Designing a nanobody against RelE

The target is the translation repressor RelE from Gallibacterium anatis: MAKFNLNAKNSFKRDAKKNLDLFFTAEWLEVINCLVNRISMPDKYCDHQLKGKLKVFRKCHVRPDLLLVYSVNEKLKQIELIRLASHSDLF

The starting nanobody, numbered sequentially along its chain, is: QVQLVESGGGLVQAGDSLRLSCAASGRTSGITIMGWFRQAPGKERERVASILWDSGDTDYADSVKGRFTISRDNAKRTLYLQMNTLKPEDTAVYYCAATVLWVRIYWGQGTQVTVSS

A model of the two together, with the target as the first chain:
Amino acid sequence: MAKFNLNAKNSFKRDAKKNLDLFFTAEWLEVINCLVNRISMPDKYCDHQLKGKLKVFRKCHVRPDLLLVYSVNEKLKQIELIRLASHSDLF
Amino acid sequence: QVQLVESGGGLVQAGDSLRLSCAASGRTSGITIMGWFRQAPGKERERVASILWDSGDTDYADSVKGRFTISRDNAKRTLYLQMNTLKPEDTAVYYCAATVLWVRIYWGQGTQVTVSS
């Protein structure tokens, strides 16, 4: 039973259009199930809090050069999906 | 839950066309992405095409680009795959798949497509 729901921001939906090969893959399912069940991700996904003014956000590597940027809203019990893009497109 | 039922498979000759359908029923309101996959004997299942349900944006495997077209009918909750210029290497069981709320995947039982030379 999922503890948190997903909310996909429009920015994520725009990024998802470019990555439609991802959403049936084992890596996507593993990352997303960890997020909605509040389980620690395996180390290979390199899940980290962003720094500075972006510290409300986290990122993980769904693929080596494909990053999911997300945030956790504890009050609403929601995972907010923000971006899905390469490192170069984000930074 | 979501049930997916494929239809339209069959035996055809190289160069022929087929149109596959996948009817979605049950709690379909949360479908986010649908796709077609195929599995030939002795091979791993591979993605053929995907469609983002709300926007209609599509993506195709290189092996089928220009020959196959994925589409959907929102009112009928039905996914289609138009397969043109079929080749013997397209022979496989074709599966419909859907993601619900980006998380849960449902699979159909498959429909056989056989392309003779």

Every structure and binding outcome here comes from computational prediction, and none has been measured.

1. Binder G35 in CDR1 grazes target F24, while in CDR2, D57 forms a salt bridge with target K17 and D59 rests on target L20. Do G35W, D57Q and D59V improve recognition of the target? Prediction: No, recognition worsens greatly. The variant has no reliable docked position. Tryptophan may not fit where glycine sat, though any of the three mutations could be responsible. The starting design remains the parent sequence, the best so far.

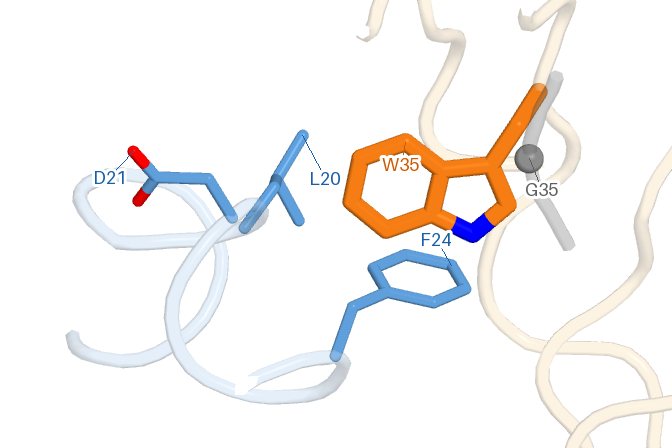
G35W with target L20, D21 and F24; close-ups show the old side chain in gray, the new one in orange and target residues in blue. These views use one predicted model apiece and draw its polar contacts as dashes; the discussion ignores those that don't recur across predictions.

2. Binder S50 in CDR2 lies against target L20 and hydrogen-bonds to its backbone. In CDR3, A98 brushes target F24, and I105 contacts F24 and L29. If you tried S50W, A98Y and I105W, what would you anticipate for binding? Prediction: A steep decline. No trustworthy complex emerges. Three added aromatic side chains probably crowd the interface, and S50W also removes the serine hydroxyl. The mutations are dropped.

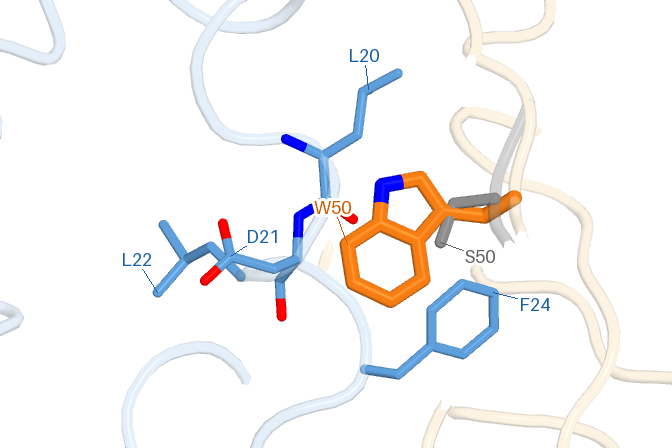
S50W, with the variant laid onto the earlier design's pose, beside target L20, D21, L22 and F24.

3. Binder D57 pairs with target K17, and T99 in CDR3 leans on target F24. With D57V and T99N, does the binder become less sticky? Prediction: No, it becomes much stickier. V57 gives up the salt bridge but still touches K17, whose long carbon chain can suit a nonpolar neighbor. N99 keeps F24 and adds a hydrogen bond to the backbone of target F23, which may anchor that loop. Their shares of the gain cannot be separated, and both enter the parent sequence.

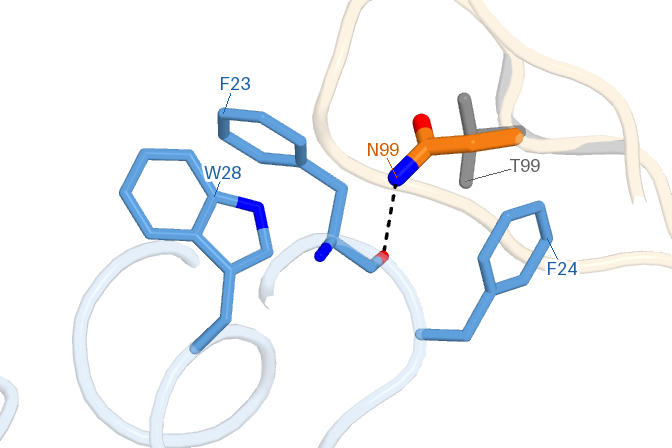
T99N with target F23, F24 and W28.

4. Binder I33 in CDR1 contacts target F23 and F24. W102 in CDR3 spans target L6, A8, F12, A16 and F23, and I105 meets F24 and L29. Would I33A, W102L and I105V be a gain or a loss for binding? Prediction: A loss. A33 loses F23. L102 keeps a hydrogen bond from its backbone to target W28 and packs there, but no longer reaches A8, F12 or A16. V105 retains its partners, while the S50 hydrogen bond and the D59 contact with L20 disappear. Smaller side chains likely leave hydrophobic surface uncovered. The parent sequence stands.

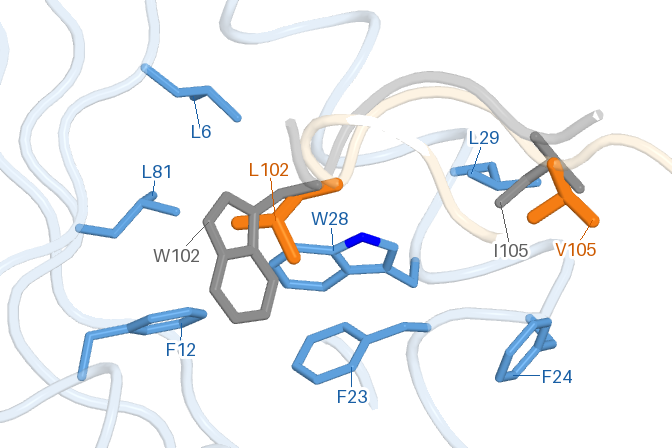
W102L and I105V with target L6, F12, F23, F24, W28, L29 and L81.

5. Binder I33 touches target F23 and F24, V57 touches target K17, and R104 in CDR3 sits near the like charge of target K3. Do I33V, V57I and R104A improve recognition? Prediction: No, recognition worsens sharply. V33 adds target L20 to its partners, I57 stays on K17, and A104 makes no lasting contact. Extra packing and the removal of a repulsion sound helpful, so the contacts do not explain this result. None of the three is kept.

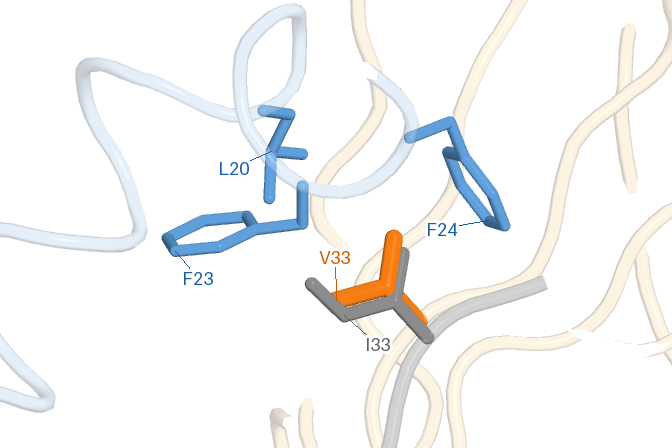
I33V with target L20, F23 and F24.

6. Binder G35 just reaches target F24, and V103 in CDR3 nestles against target L6, I32 and V36. What would you expect from G35V with V103I? Prediction: A large decline in binding. V35 now presses on F24, but I103 loses V36, and binder S50 loses its hydrogen bond to L20. The added bulk may nudge the binder out of its seat. The parent sequence is unchanged.

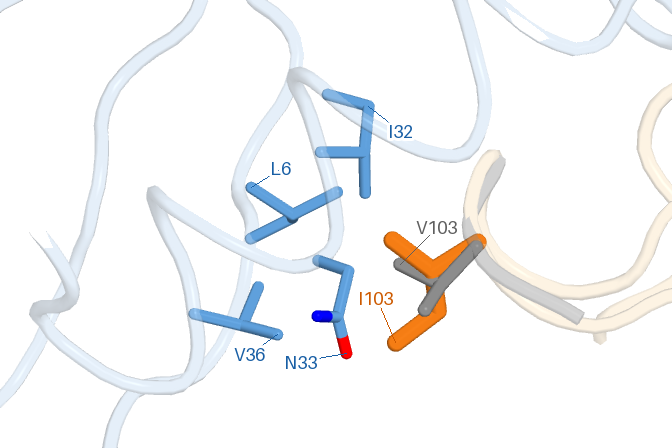
V103I with target L6, I32, N33 and V36.

7. Binder N99 bonds to the backbone of target F23 and contacts F24, while L101 in CDR3 skims target L6. With N99F and L101M, does the binder become less sticky? Prediction: Yes, far less sticky. Its placement on the target becomes uncertain. Phenylalanine cannot make the asparagine's hydrogen bond, a plausible cause, although L101M may contribute. Both are discarded.

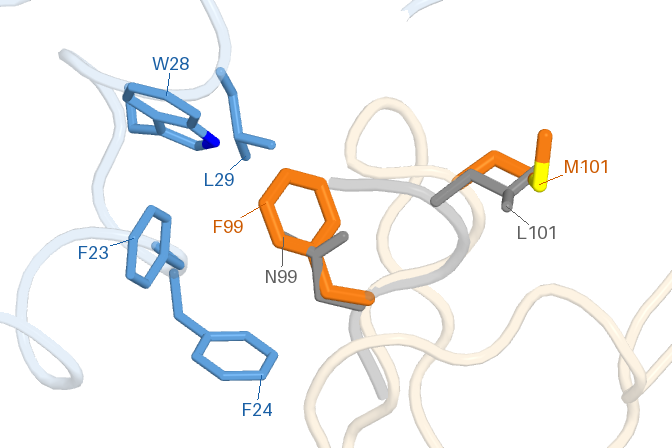
N99F and L101M with target F23, F24, W28 and L29.

8. Binder V57 rests on target K17, D59 on target L20, and I105 on target F24 and L29. Would V57K, D59Y and I105L be a gain or a loss? Prediction: A heavy loss of binding. K57 and L105 keep the same partners, but Y59 hardly reaches L20. Elsewhere the S50 hydrogen bond goes, N99 slips off F24, and W102 leaves A8. Such scattered losses suggest that the whole binder shifts, and placing lysine beside lysine may add repulsion. The parent sequence stays.

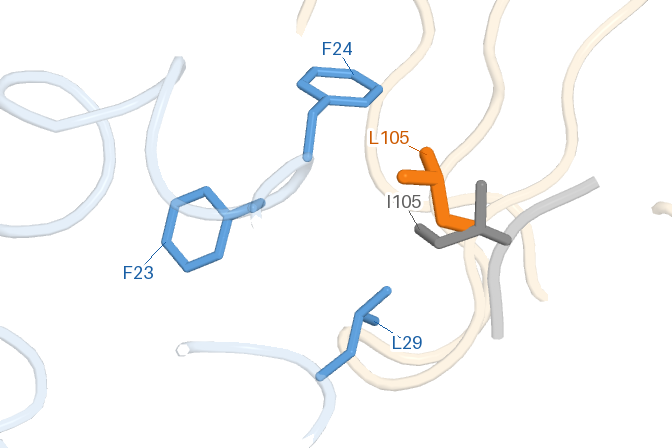
I105L with target F23, F24 and L29.

9. Binder L52 in CDR2 contacts target K17 and L20, D59 also contacts L20, and A98 lightly touches target F24. Do L52I, D59P and A98E improve recognition? Prediction: No, recognition becomes much worse. No dependable binding arrangement appears. Proline could distort the backbone at 59, or glutamate could put a charge where it is poorly accommodated, but the cause is unresolved. The variant is set aside.

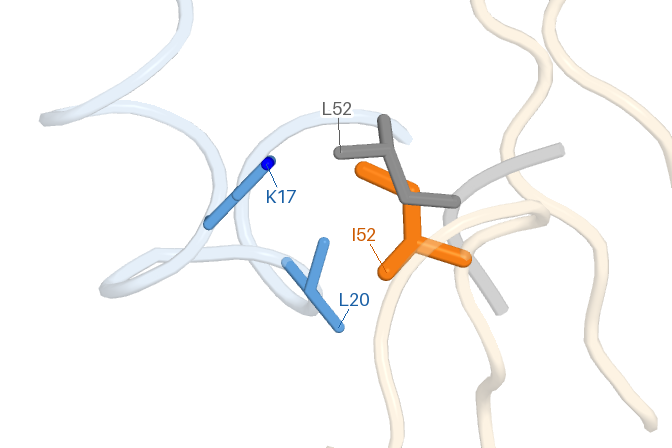
L52I with target K17 and L20.

10. Binder D59 lies on target L20, and I105 covers target F24 and L29. If you tried D59N and I105R, what would you anticipate? Prediction: A steep decline in binding. N59 holds on to L20, and R105 keeps both partners while adding a hydrogen bond to the F24 backbone. The contacts alone do not account for the drop, though burying a charge against this hydrophobic patch may cost more than the bond returns. Neither mutation carries forward.

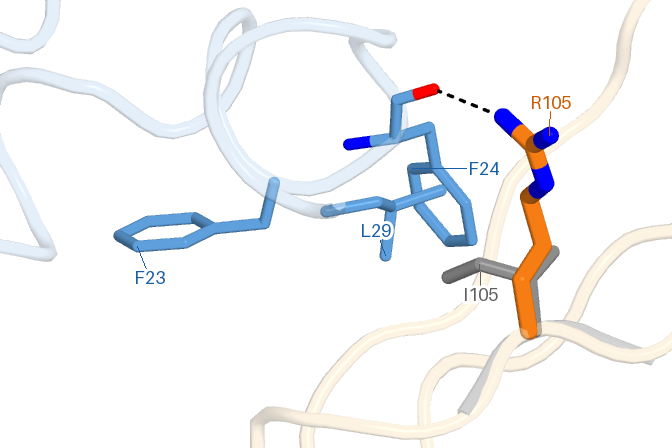
I105R with target F23, F24 and L29.

11. Binder S55 in CDR2 grazes target K17, and I105 sits against target F24 and L29. With S55E and I105W, does the binder become less sticky? Prediction: Yes, much less sticky. The complex cannot be modelled with confidence. Glutamate might have paired with K17, but I105W also appeared in round 2 with the same result, so suspicion falls on its bulk. The parent sequence is retained.

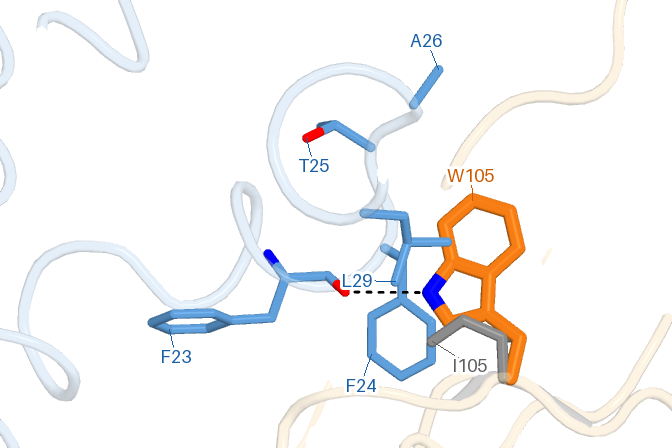
I105W with target F23, F24, T25, A26 and L29.

12. Binder S55 brushes target K17, D59 contacts target L20, and A98 is at the edge of target F24. Would S55Y, D59N and A98W be a gain or a loss? Prediction: A large loss of binding. Y55 lies across target K13 and K17, N59 keeps L20, and W98 still only skims F24. These contacts offer no clear explanation. The tryptophan adds bulk without adding interface and may disturb the binder itself. All three are dropped.

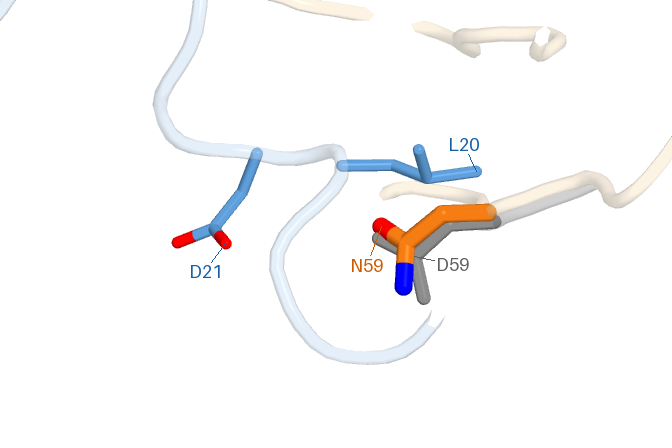
D59N with target L20 and D21.

13. Binder I33 contacts target F23 and F24, V103 contacts target L6, I32 and V36, and I105 contacts target F24 and L29. Do I33V, V103A and I105V improve recognition? Prediction: Yes, recognition improves. Both new valines keep their partners, while A103 only brushes L6, L29 and I32. Trimming may let the surfaces settle together, though the contacts show no obvious gain. I33V and I105V each appeared earlier in a losing combination, a reminder that a group's result does not judge every member. This variant becomes the parent sequence.

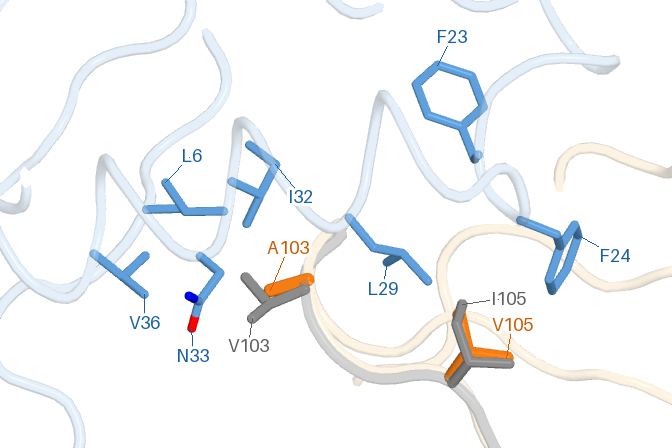
V103A and I105V with target L6, F23, F24, L29, I32, N33 and V36.

14. Binder V33 touches target F23 and F24, and S55 just reaches target K17. What would you expect from V33A with S55R? Prediction: A decline in binding. A33 loses F23, as in round 4, and R55 lies against K17, bringing positive charges together. Lost packing, repulsion or both could be responsible. The parent sequence keeps V33 and S55.

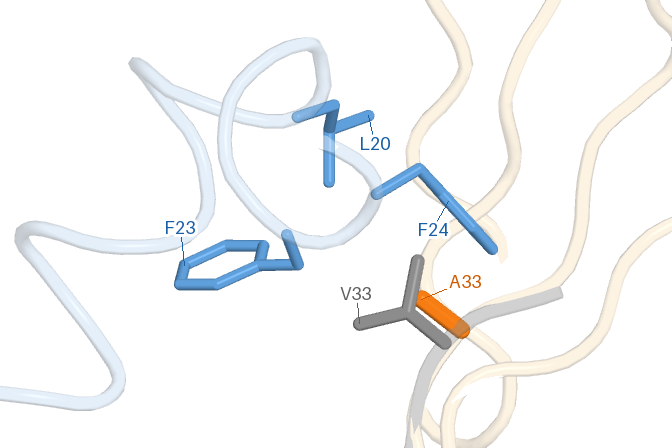
V33A with target L20, F23 and F24.

15. Binder D59 rests on target L20, N99 bonds to the target F23 backbone and touches F24, and L101 skims target L6. With D59K, N99Y and L101Y, does the binder become less sticky? Prediction: Yes, far less sticky. Y99 spreads over target F23, F24, W28 and L29 and hydrogen-bonds to W28, and binder V33 gains L20. However, K59 only grazes L20 and D21, Y101 remains peripheral, and the bonds from positions 50 and 99 to the target backbone vanish. Those anchors may matter more than extra surface. The variant is discarded.

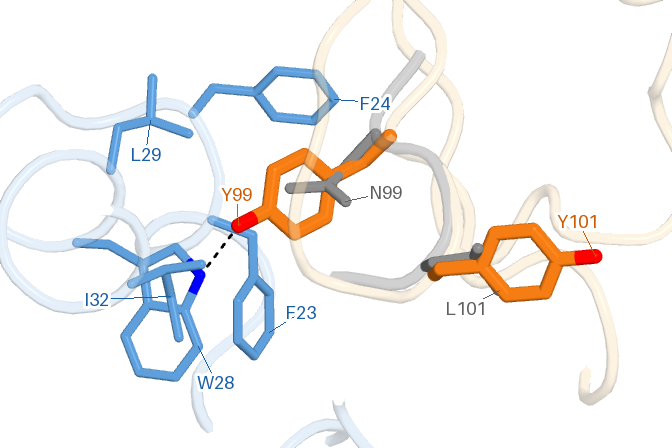
N99Y and L101Y with target F23, F24, W28, L29 and I32.

16. Binder S55 and L101 lightly touch target K17 and L6, respectively. Would S55D and L101N be a gain or a loss? Prediction: Neither one; binding stays about the same. D55 forms a salt bridge with K17, and N101 still just brushes L6. A salt bridge exposed to water often yields little, which may apply here, or the two mutations may offset each other. The parent sequence does not change.

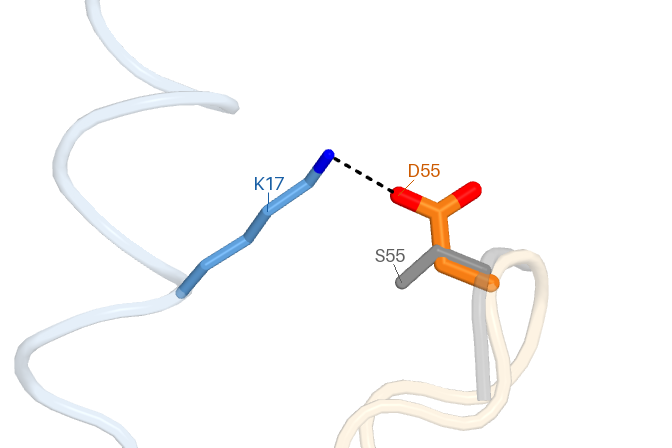
S55D with target K17.

17. Binder G35 grazes target F24, S50 bonds to the target L20 backbone, and L52 contacts target K17 and L20. Do G35N, S50R and L52Q improve recognition? Prediction: No, recognition worsens greatly. The binder finds no convincing position. As in earlier rounds, enlarging 35 or 50 accompanies a steep drop, suggesting little spare room beside this target loop. None is carried forward.

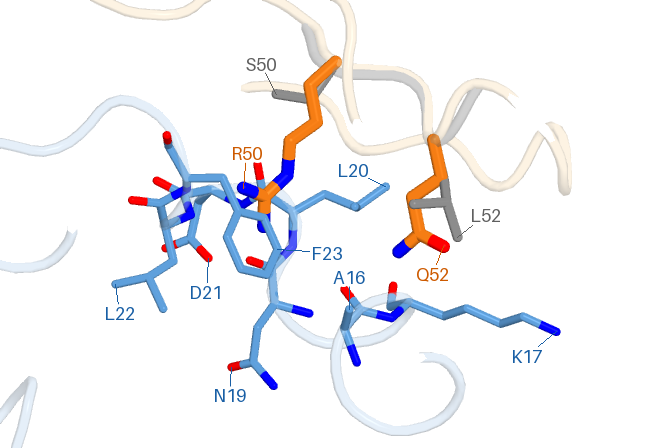
S50R and L52Q, with the variant laid onto the earlier design's pose, beside target A16, K17, N19, L20, D21, L22 and F23.

18. Binder V33 contacts target F23 and F24, T58 in CDR2 skims target L20, and V105 contacts target F24 and L29. If you tried V33Y, T58K and V105N, what would you anticipate? Prediction: A large decline in binding. Y33 hydrogen-bonds to target W28 and the F23 backbone, but binder N99 loses both its F23 bond and F24, and S50 loses its bond too. K58 stays marginal, and N105 loses L29. Tyrosine may displace N99, while asparagine is likely a poor match for the hydrophobic patch at 105. The parent sequence stays.

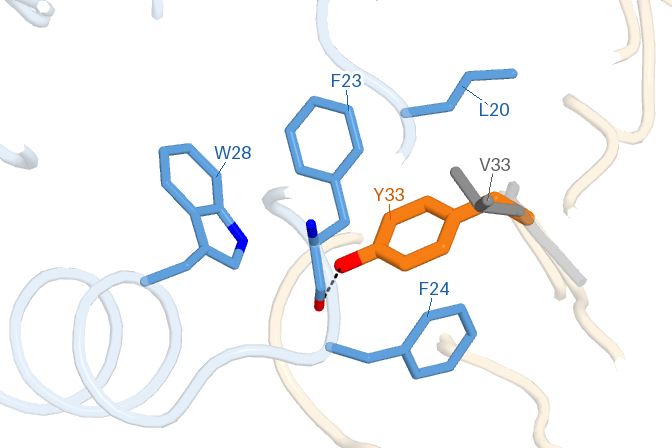
V33Y with target L20, F23, F24 and W28.

19. Binder L52 contacts target K17 and L20, L101 brushes target L6, and A103 lightly touches target L6, L29 and I32. With L52D, L101N and A103R, does the binder become less sticky? Prediction: No, it becomes stickier. D52 keeps L20 but leaves K17, with no salt bridge, and N101 remains peripheral. R103 packs against L6 and I32, and binder V33 gains L20. Arginine's flexible carbon chain may cover those residues while its charge stays in water, though no mutation can be credited alone. All three join the parent sequence.

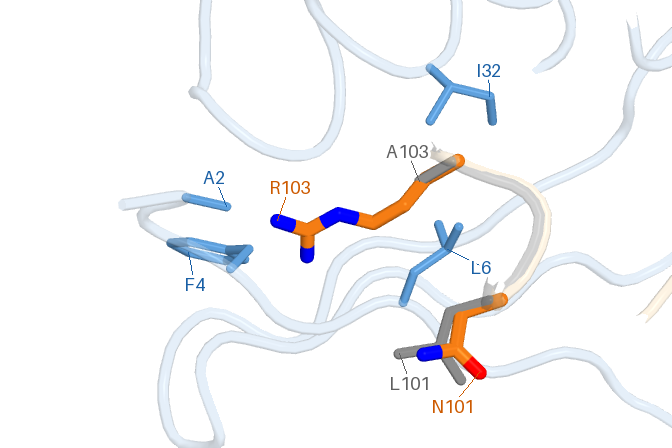
A103R and L101N with target A2, F4, L6 and I32.

The round 19 variant is the best overall. It carries I33V, L52D, D57V, T99N, L101N, V103R and I105V, has a confidently modelled interface, and is predicted to bind far better than the starting design.

Its sequence is: QVQLVESGGGLVQAGDSLRLSCAASGRTSGITVMGWFRQAPGKERERVASIDWDSGVTDYADSVKGRFTISRDNAKRTLYLQMNTLKPEDTAVYYCAANVNWRRVYWGQGTQVTVSS

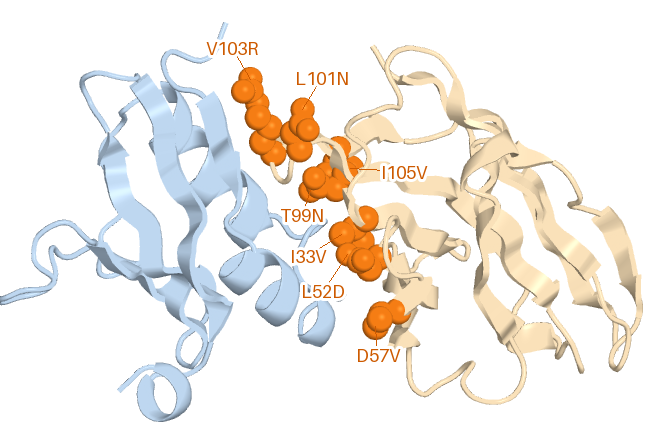
The final complex, with the target in pale blue, the binder in pale orange and side chains that differ from the start as orange spheres.

The predictions favor a binder that fits closely around the target loop carrying L20, F23 and F24. Binder V33, framework F37, A97 and V105 surround F24, with V105 also reaching target L29, and compact hydrophobic side chains suit 33 and 105. Small polar S50 and N99 hydrogen-bond to the loop's backbone, and every variant that loses either bond is predicted to bind less well. Binder D52 and D59 rest on L20, and framework R47 meets target D21.

Beyond that loop, the predictions favor a large aromatic at binder 102, where tryptophan covers target A8, F12, A16, F23 and L81 and bonds through its backbone to W28. Position 103, facing target L6 and I32, accepts alanine or arginine. Near target K17, binder S55 and V57 suffice without a salt bridge, and peripheral position 101 tolerates asparagine.

The predictions disfavor enlarging binder G35, S50 or A98, replacing D59, placing aromatics at 99, or putting alanine or tyrosine at 33. They also disfavor bulky or polar residues at 105 and positive charges beside target K17. Because the mutations always come in groups, these preferences are inferred from patterns across rounds.